Client: My target is a flagellar protein from Bacillaceae, and my binder is a nanobody.
Target: MSEAQKLLTNLLLLTEEIIQQANAIHPSMKENAPKQLERVQSLLDQRECVIKELDALLKLRRNEDGGQQALRWNEDEQQQIKRLQTLERTLQVKMGSLHQSFSKQMHRIHETKSMSKKYIAAYQTIATDGSFIDKRK
Starting binder: QVQLVESGGGLVQVGGSLRLSCVVSGSVFSLSPVGWYRQAPGKRREMVADIYLTSSTNYAGSVKGRFTISRDNAKKTSYLQMNNVKPEDTGVYYCRLENDGSYWGQGTQVTVSS

Backbone model:
């Protein structure tokens, strides 16, 4: 298994774990423990690190081969990316549902001021990003 | 159903600036390097710049120091900032997802007037 395939396998495993954790998140904010959200954020950070390692690997491939084709994933790597794309769509649907639910609750909480700013900030980070692979800084 | 839409082209004077955008849908954008290409009339399409998954970049010699490629993975968008443009920069500009090379946009025309 190539180094790229190992990194893509790590991305697949992390994404599956995020989906599992997201499925355990209750749509009512008050039913969730703060550590659940911290765990999801930790897994997202780990995915970002793996993407940076893949970036470095592509750069190394190009330096060795010297061509534009070094930027392309090979057939086995593309199959892993197709699998990852399927998982990403599943995750985006789940997080979109949670985002919608949390946005309504964040509006109501703001009006009643019934939760600490700390919890509101944590939920807003998840609610506003929408996509984990395409998360911007 | 990957789609790429380039925009931001137009008429620009020699020495001027222009920013092109490429919005991508239907892909894992963050796992594909992005390339920008251009084609002048009667010439072959040539690479202008590419960007790896995050921020590492490469440029054609003819545009180094004048053009800057960037990407915003949250918006699934790549940008090509064109500064100090020259008549030789005239052409249709295309973006491409480099992971399999099959997906191109319709292109956006850049015309540099003297």
């Amino acid at each position: 298994m190539s180094e790229a395939q190992k990194l893509l396998t790590n991305l697949l495993l992390l994404t599956e774990e995020i989906i599992q954790q997201a499925n355990a998140i209750h749509p009512s904010m008050k039913e969730n423990a703060p550590k659940q959200l911290e765990r999801v954020q930790s897994l997202l950070d780990q995915r970002e690190c793996v993407i940076k390692e893949l970036d470095a690997l592509l750069k190394l491939r190009r330096n060795e081969d010297g061509g534009q084709q070094a930027l392309r994933w090979n057939e086995d790597e593309q199959q892993q990316i197709k699998r990852l794309q399927t998982l990403e769509r599943t995750l985006q649907v789940k997080m979109g549902s949670l985002h919608q639910s949390f946005s309504k609750q964040m509006h109501r909480i703001h009006e009643t001021k019934s939760m600490s700013k700390k919890y509101i900030a944590a939920y807003q980070t998840i609610a506003t990003d929408g996509s984990f692979i395409d998360k911007r800084k | 159903q990957v789609q790429l839409v380039e925009s931001g082209g137009g008429l620009v004077q020699v020495g001027g600036s222009l920013r092109l955008s490429c919005v991508v849908s239907g892909s894992v954008f963050s796992l594909s390097p992005v390339g920008w290409y251009r084609q002048a009339p009667g010439k072959r399409r040539e690479m202008v710049a590419d960007i790896y998954l995050t921020s590492s970049t490469n440029y054609a010699g003819s545009v180094k120091g004048r053009f800057t490629i960037s990407r915003d993975n949250a918006k699934k968008t790549s940008y090509l900032q064109m500064n100090n443009v020259k008549p030789e920069d005239t052409g249709v500009y295309y973006c491409r997802l480099e992971n399999d090379g099959s997906y191109w946009g319709q292109g956006t025309q850049v015309t540099v007037s003297s």
What is the site like?

Consultant: It spans two helical stretches of the target, around E48 to R62 and Q78 to R89, and the loop between them, with D134 and R136 nearby. Numbering is sequential along each chain, not by antibody convention. All structures and outcomes here are computed, without experimental confirmation.

Client: Rank S30T+Y52V against the starting baseline.

Consultant: The baseline is predicted to bind far more strongly. The mutant has no reliable pose. In CDR1, S30 only grazes target I51, while Y52 in CDR2 rests on target L58, K59, R62 and L71. Valine may be too short, though neither change is isolated.

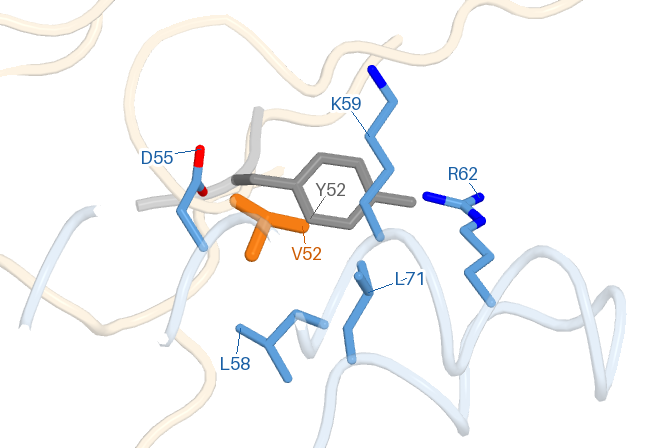
Y52V laid onto the earlier pose near L58, K59, R62 and L71, with the old side chain gray, the new orange and target residues blue. These views use one predicted model apiece and draw its polar contacts as dashes; some don't hold up in repeat predictions, and the text doesn't count them.

Client: Does S56A help or harm?

Consultant: Neither, in the prediction. This CDR2 serine only brushes target D55 and K59, and alanine still brushes K59, so the hydroxyl seems to contribute little.

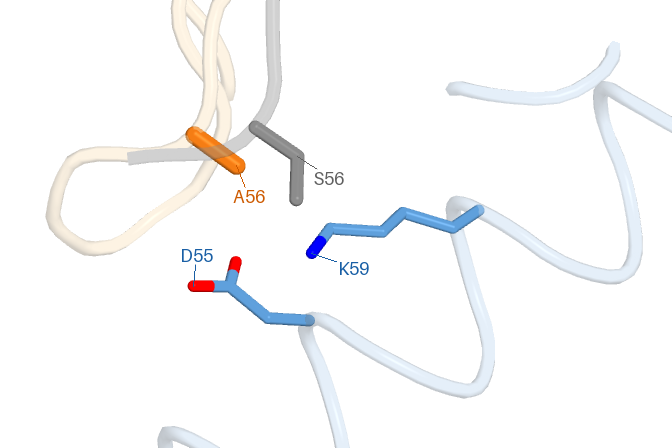
S56A beside target D55 and K59.

Client: Which way does Y52R push binding?

Consultant: Sharply downward, by prediction. No credible pose emerges. Arginine would put positive charge beside target K59 and R62, probably a poor exchange for the ring's packing.

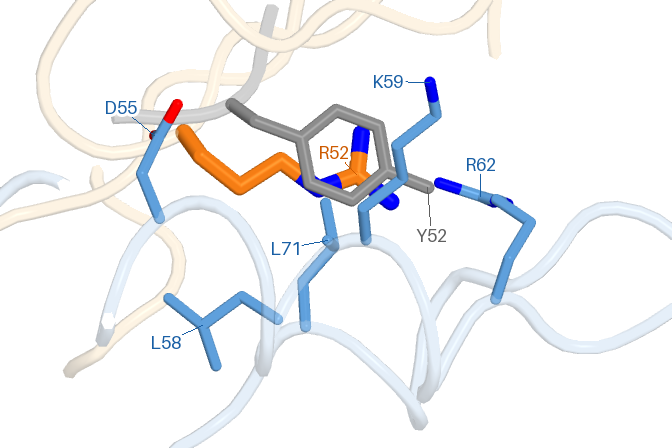
Y52R near target L58, K59, R62 and L71.

Client: Should we expect improvement from P33I+N99I?

Consultant: Yes, and this mutant becomes the baseline. In CDR1, I33 keeps proline's contact with target L71 and adds L58. In CDR3, I99 trades hydrogen bonds to target W73 and Q78 for packing against I81 and Q85. Extra hydrophobic burial plausibly helps, through either change or both.

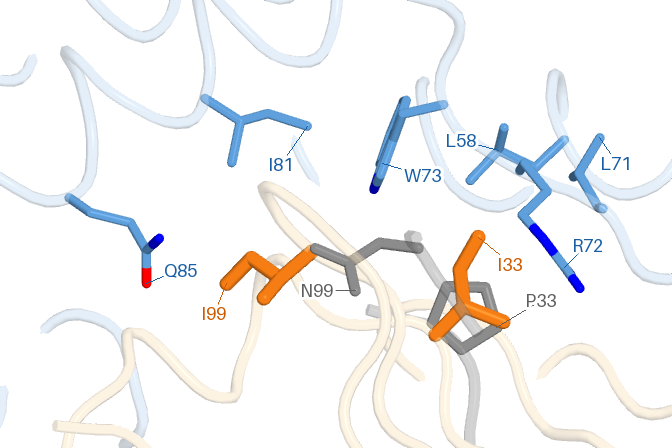
P33I+N99I among target L58, L71, W73, I81 and Q85.

Client: Would I33Y+I99T tighten or loosen the grip?

Consultant: The prediction is looser. Y33 keeps target L71 but loses L58, and the smaller, polar T99 merely skims I81 and Q85. Both give up the packing just gained.

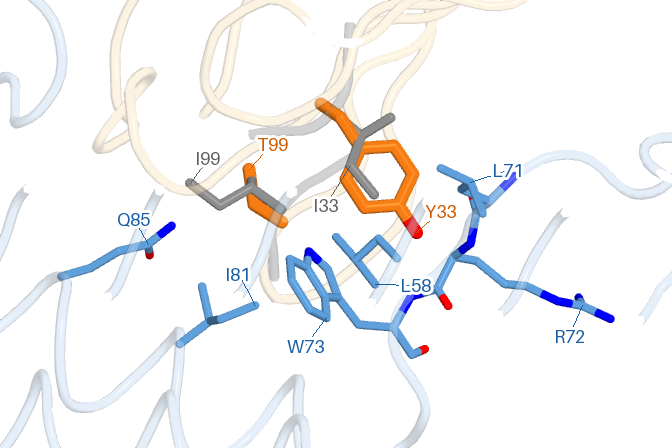
I33Y+I99T near target L58, L71, I81 and Q85.

Client: How does L31M+S56T stack up?

Consultant: Behind the baseline in predicted binding. In CDR1, M31 keeps target L84 and swaps I133 for L11, but loses leucine's backbone hydrogen bond to W73. T56 retains one of serine's two bonds to target D55. Either loss could matter.

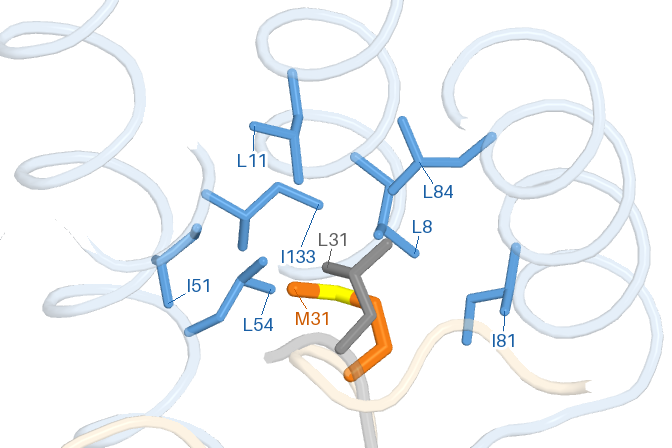
L31M near target L11, L84 and I133.

Client: Which binds more strongly, Y52W or the baseline?

Consultant: The baseline, as modelled. Tryptophan gains target D55 but leaves L71, the pose shifts, and binder S56 loses its bonds to D55. The larger ring seems hard to accommodate.

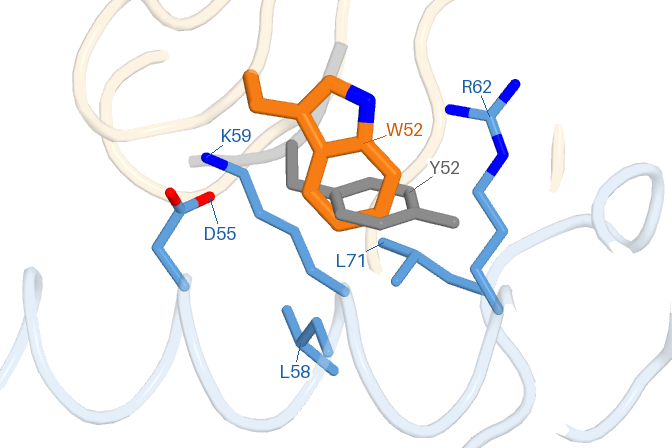
Y52W against target D55, L58, K59 and R62.

Client: Is Y52F+N58D helpful or harmful?

Consultant: Neither is predicted. F52 keeps target L58, K59 and R62, losing L71, so the hydroxyl looks dispensable here. In CDR2, N58 lies against target R62, whereas D58 hardly reaches it despite the opposite charge.

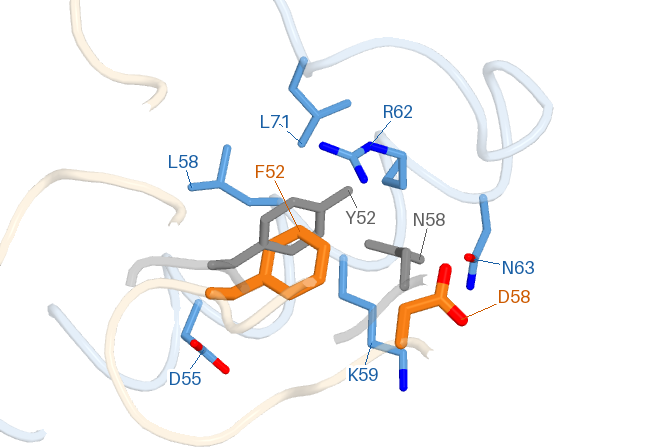
Y52F+N58D near target L58, K59, R62 and L71.

Client: Where does S56A+R96K move binding?

Consultant: It is expected to stay put. A56 still meets target K59, and losing the bonds to D55 has no evident cost. In CDR3, lysine leaves the same positive charge near target R72.

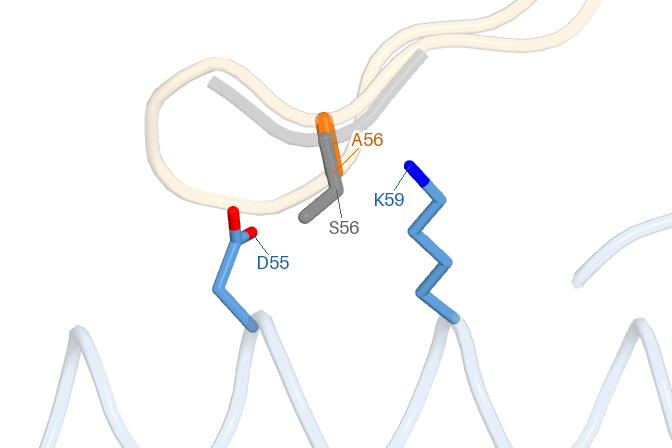
S56A next to target D55 and K59.

Client: Would D50K+L53R improve the binder?

Consultant: No, expect a steep decline. The mutant finds no dependable pose. In CDR2, D50 forms a salt bridge with target R62, and L53 nestles among I51, L54, L58 and W73. Reversing one charge and putting another among hydrophobic residues could each be damaging.

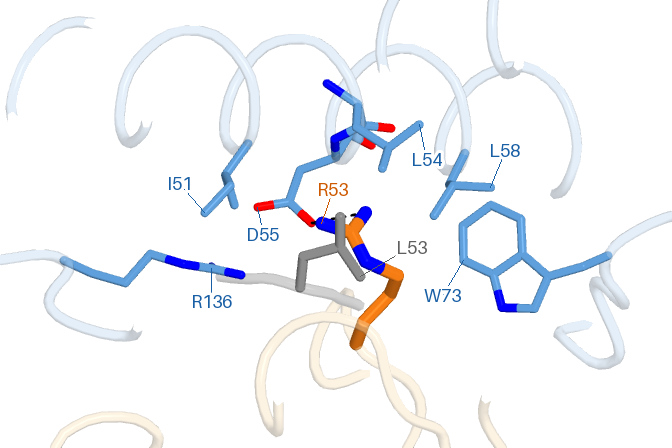
L53R near target I51, L54, L58 and W73.

Client: Does S55N tighten the grip or loosen it?

Consultant: It is predicted to tighten it, so it joins the baseline. This CDR2 serine scarcely meets target D55, while the longer asparagine lies against R136. The pose shifts, bringing binder V28 to target R89 and S30 to Q92 and R136, so the benefit may be partly indirect.

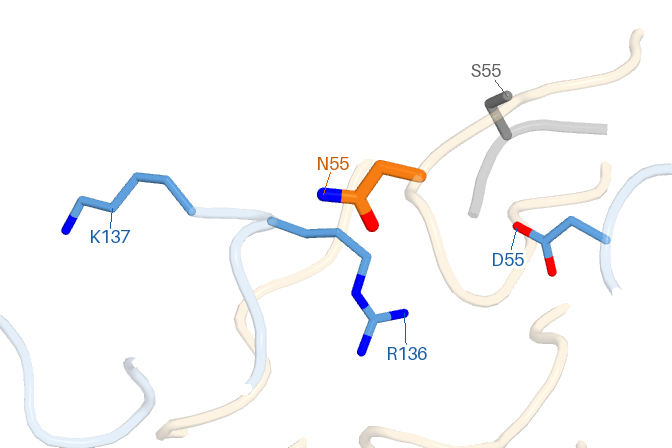
S55N with target D55 and R136.

Client: How does V28A+L31H compare?

Consultant: Far behind in predicted binding. In CDR1, alanine keeps target Q85 and R89 but loses E88, and histidine keeps E88 but loses L84. A smaller side chain and a more polar one probably weaken packing along this helix.

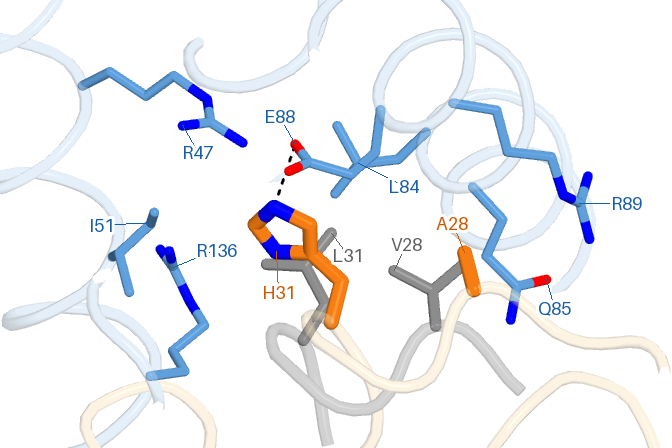
V28A+L31H facing target L84, Q85, E88 and R89.

Client: Rank V28E+R96Y against the baseline.

Consultant: The mutant is predicted to bind more strongly and becomes the baseline. E28 adds a salt bridge to target R89. Y96 removes a positive charge near target R62 and exchanges backbone bonds at G67 and Q69 for one at L71, while covering A70 and L71. Both plausibly suit this positively charged surface.

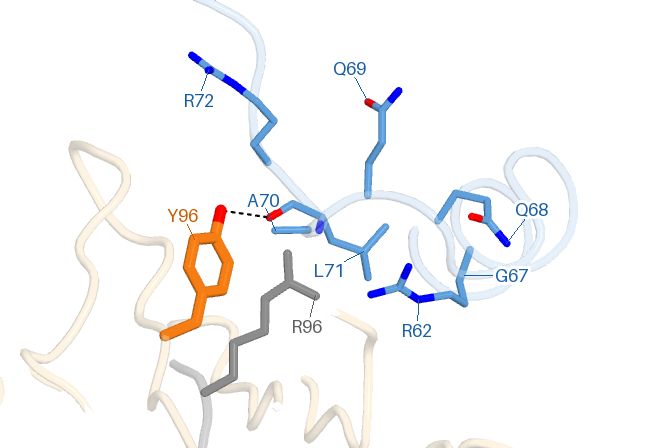
R96Y near target R62, G67, Q69, A70 and L71.

Client: Does L53T+Y96N help or harm?

Consultant: It harms predicted binding. T53 gains a hydrogen bond to target D55 but gives up I51 and L54. N96 loses L71 and scarcely reaches A70. The added bond apparently cannot repay the lost packing.

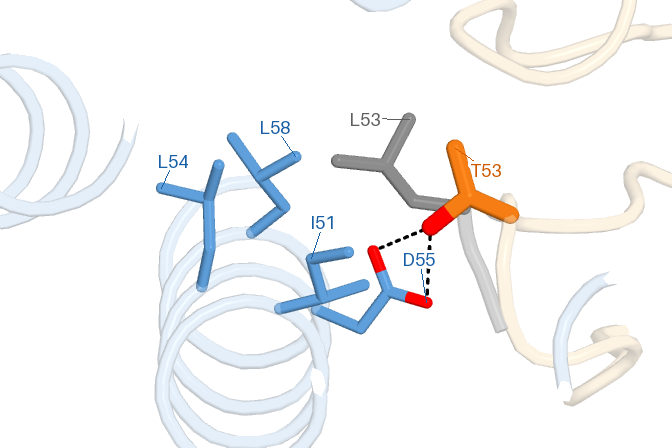
L53T beside target I51, L54 and D55.

Client: In which direction does I33F+T54Y push binding?

Consultant: Steeply downward, in the model. F33 keeps target L71 but loses L58 and W73; like tyrosine, it may fit poorly. In CDR2, Y54 gains target E48 and R136 but loses threonine's side-chain bond to D55. The blame can't be divided.

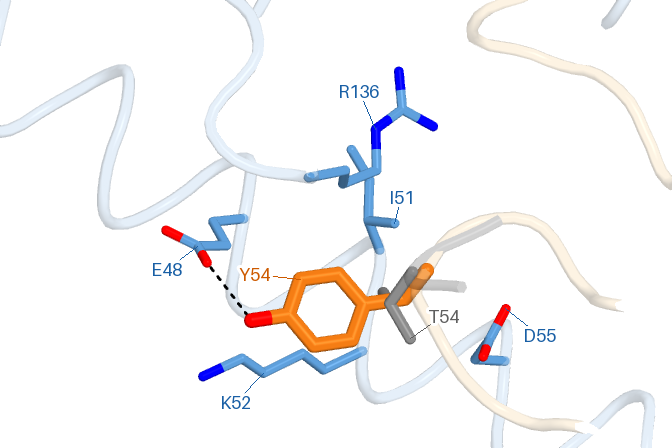
T54Y near target E48, I51, K52, D55 and R136.

Client: Should we expect a gain from E28I?

Consultant: No, expect a large decline. Isoleucine keeps target Q85 but loses R89 and the salt bridge. This lone change suggests that the charge pair matters.

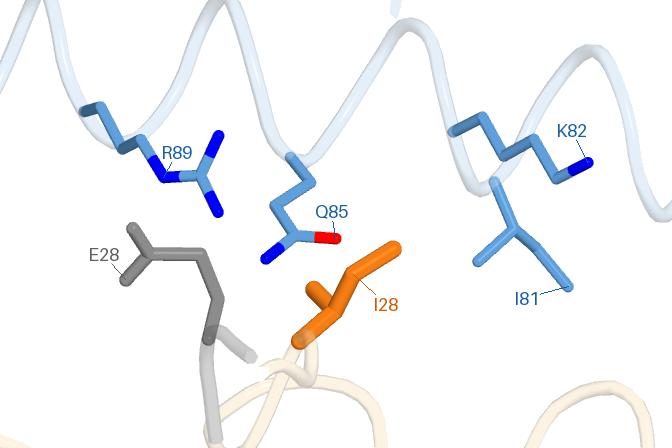
E28I near target Q85 and R89.

Client: Would E28L+Y52F tighten or loosen the grip?

Consultant: Loosen it, by prediction. L28 meets target Q85 and E88 but cannot bridge to R89. F52 keeps most of tyrosine's contacts and was tolerated earlier, so position 28 is the likelier cause.

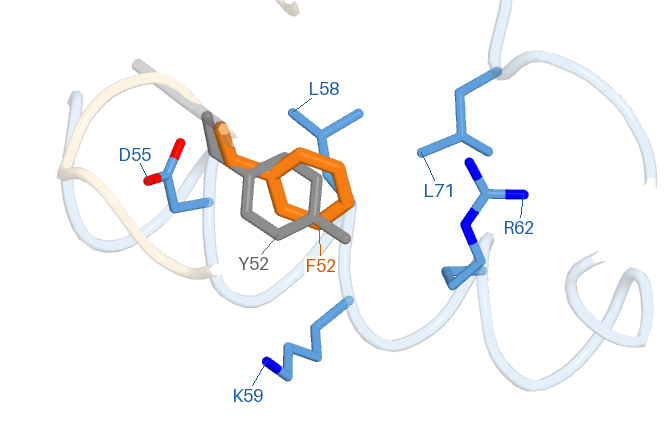
Y52F against target L58, K59 and L71.

Client: How does S30R+Y52L stack up?

Consultant: Roughly level in predicted binding, so the baseline stays. R30 adds a salt bridge to target D134 and packing on E88 and Q92. L52 keeps target D55, L58 and K59 but loses L71. Both may be neutral, or they may cancel.

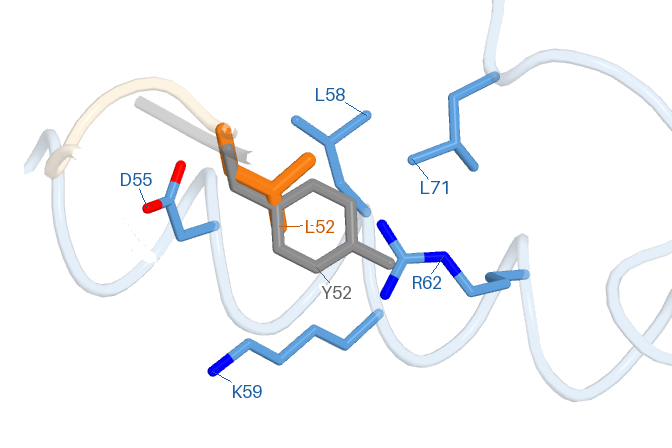
Y52L near target D55, L58, K59 and L71.

Client: Which design is best overall, and what does this target want?

Consultant: The best carries V28E+P33I+S55N+R96Y+N99I and is predicted to bind far better than the start.
Final binder: QVQLVESGGGLVQVGGSLRLSCVVSGSEFSLSIVGWYRQAPGKRREMVADIYLTNSTNYAGSVKGRFTISRDNAKKTSYLQMNNVKPEDTGVYYCYLEIDGSYWGQGTQVTVSS

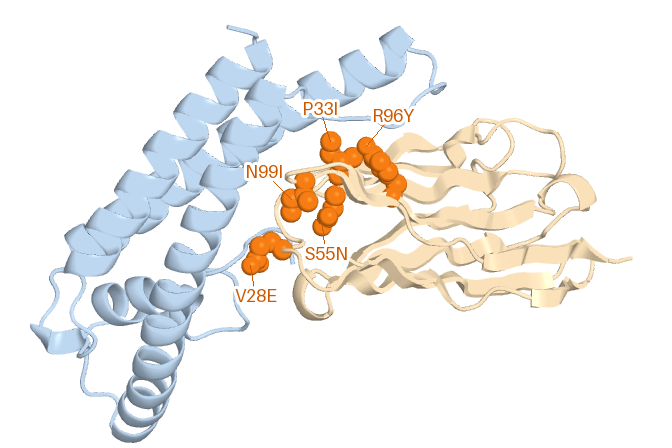
The final complex, target pale blue and binder pale orange, with changed side chains as orange spheres.

The predictions favor hydrophobic packing combined with acids facing the target's arginines. On the binder, that means L31 against target L84, I33 against L58, L71 and W73, L53 against I51 and L54, and I99 beside Q85, with E28 and D50 paired to target R89 and R62. Binder Y96 covers the target loop, T54 bonds to target D55, and N55 reaches R136. Position 52 suits tyrosine, with phenylalanine or leucine tolerated in some combinations, while 56 accepts alanine.

They disfavor arginine or tryptophan at 52 and replacing E28 with a hydrophobic residue. Less certainly, because these changes came in pairs, avoid valine at 52, aromatics at 33, polar residues at 31 or 53, and positive charge at 50.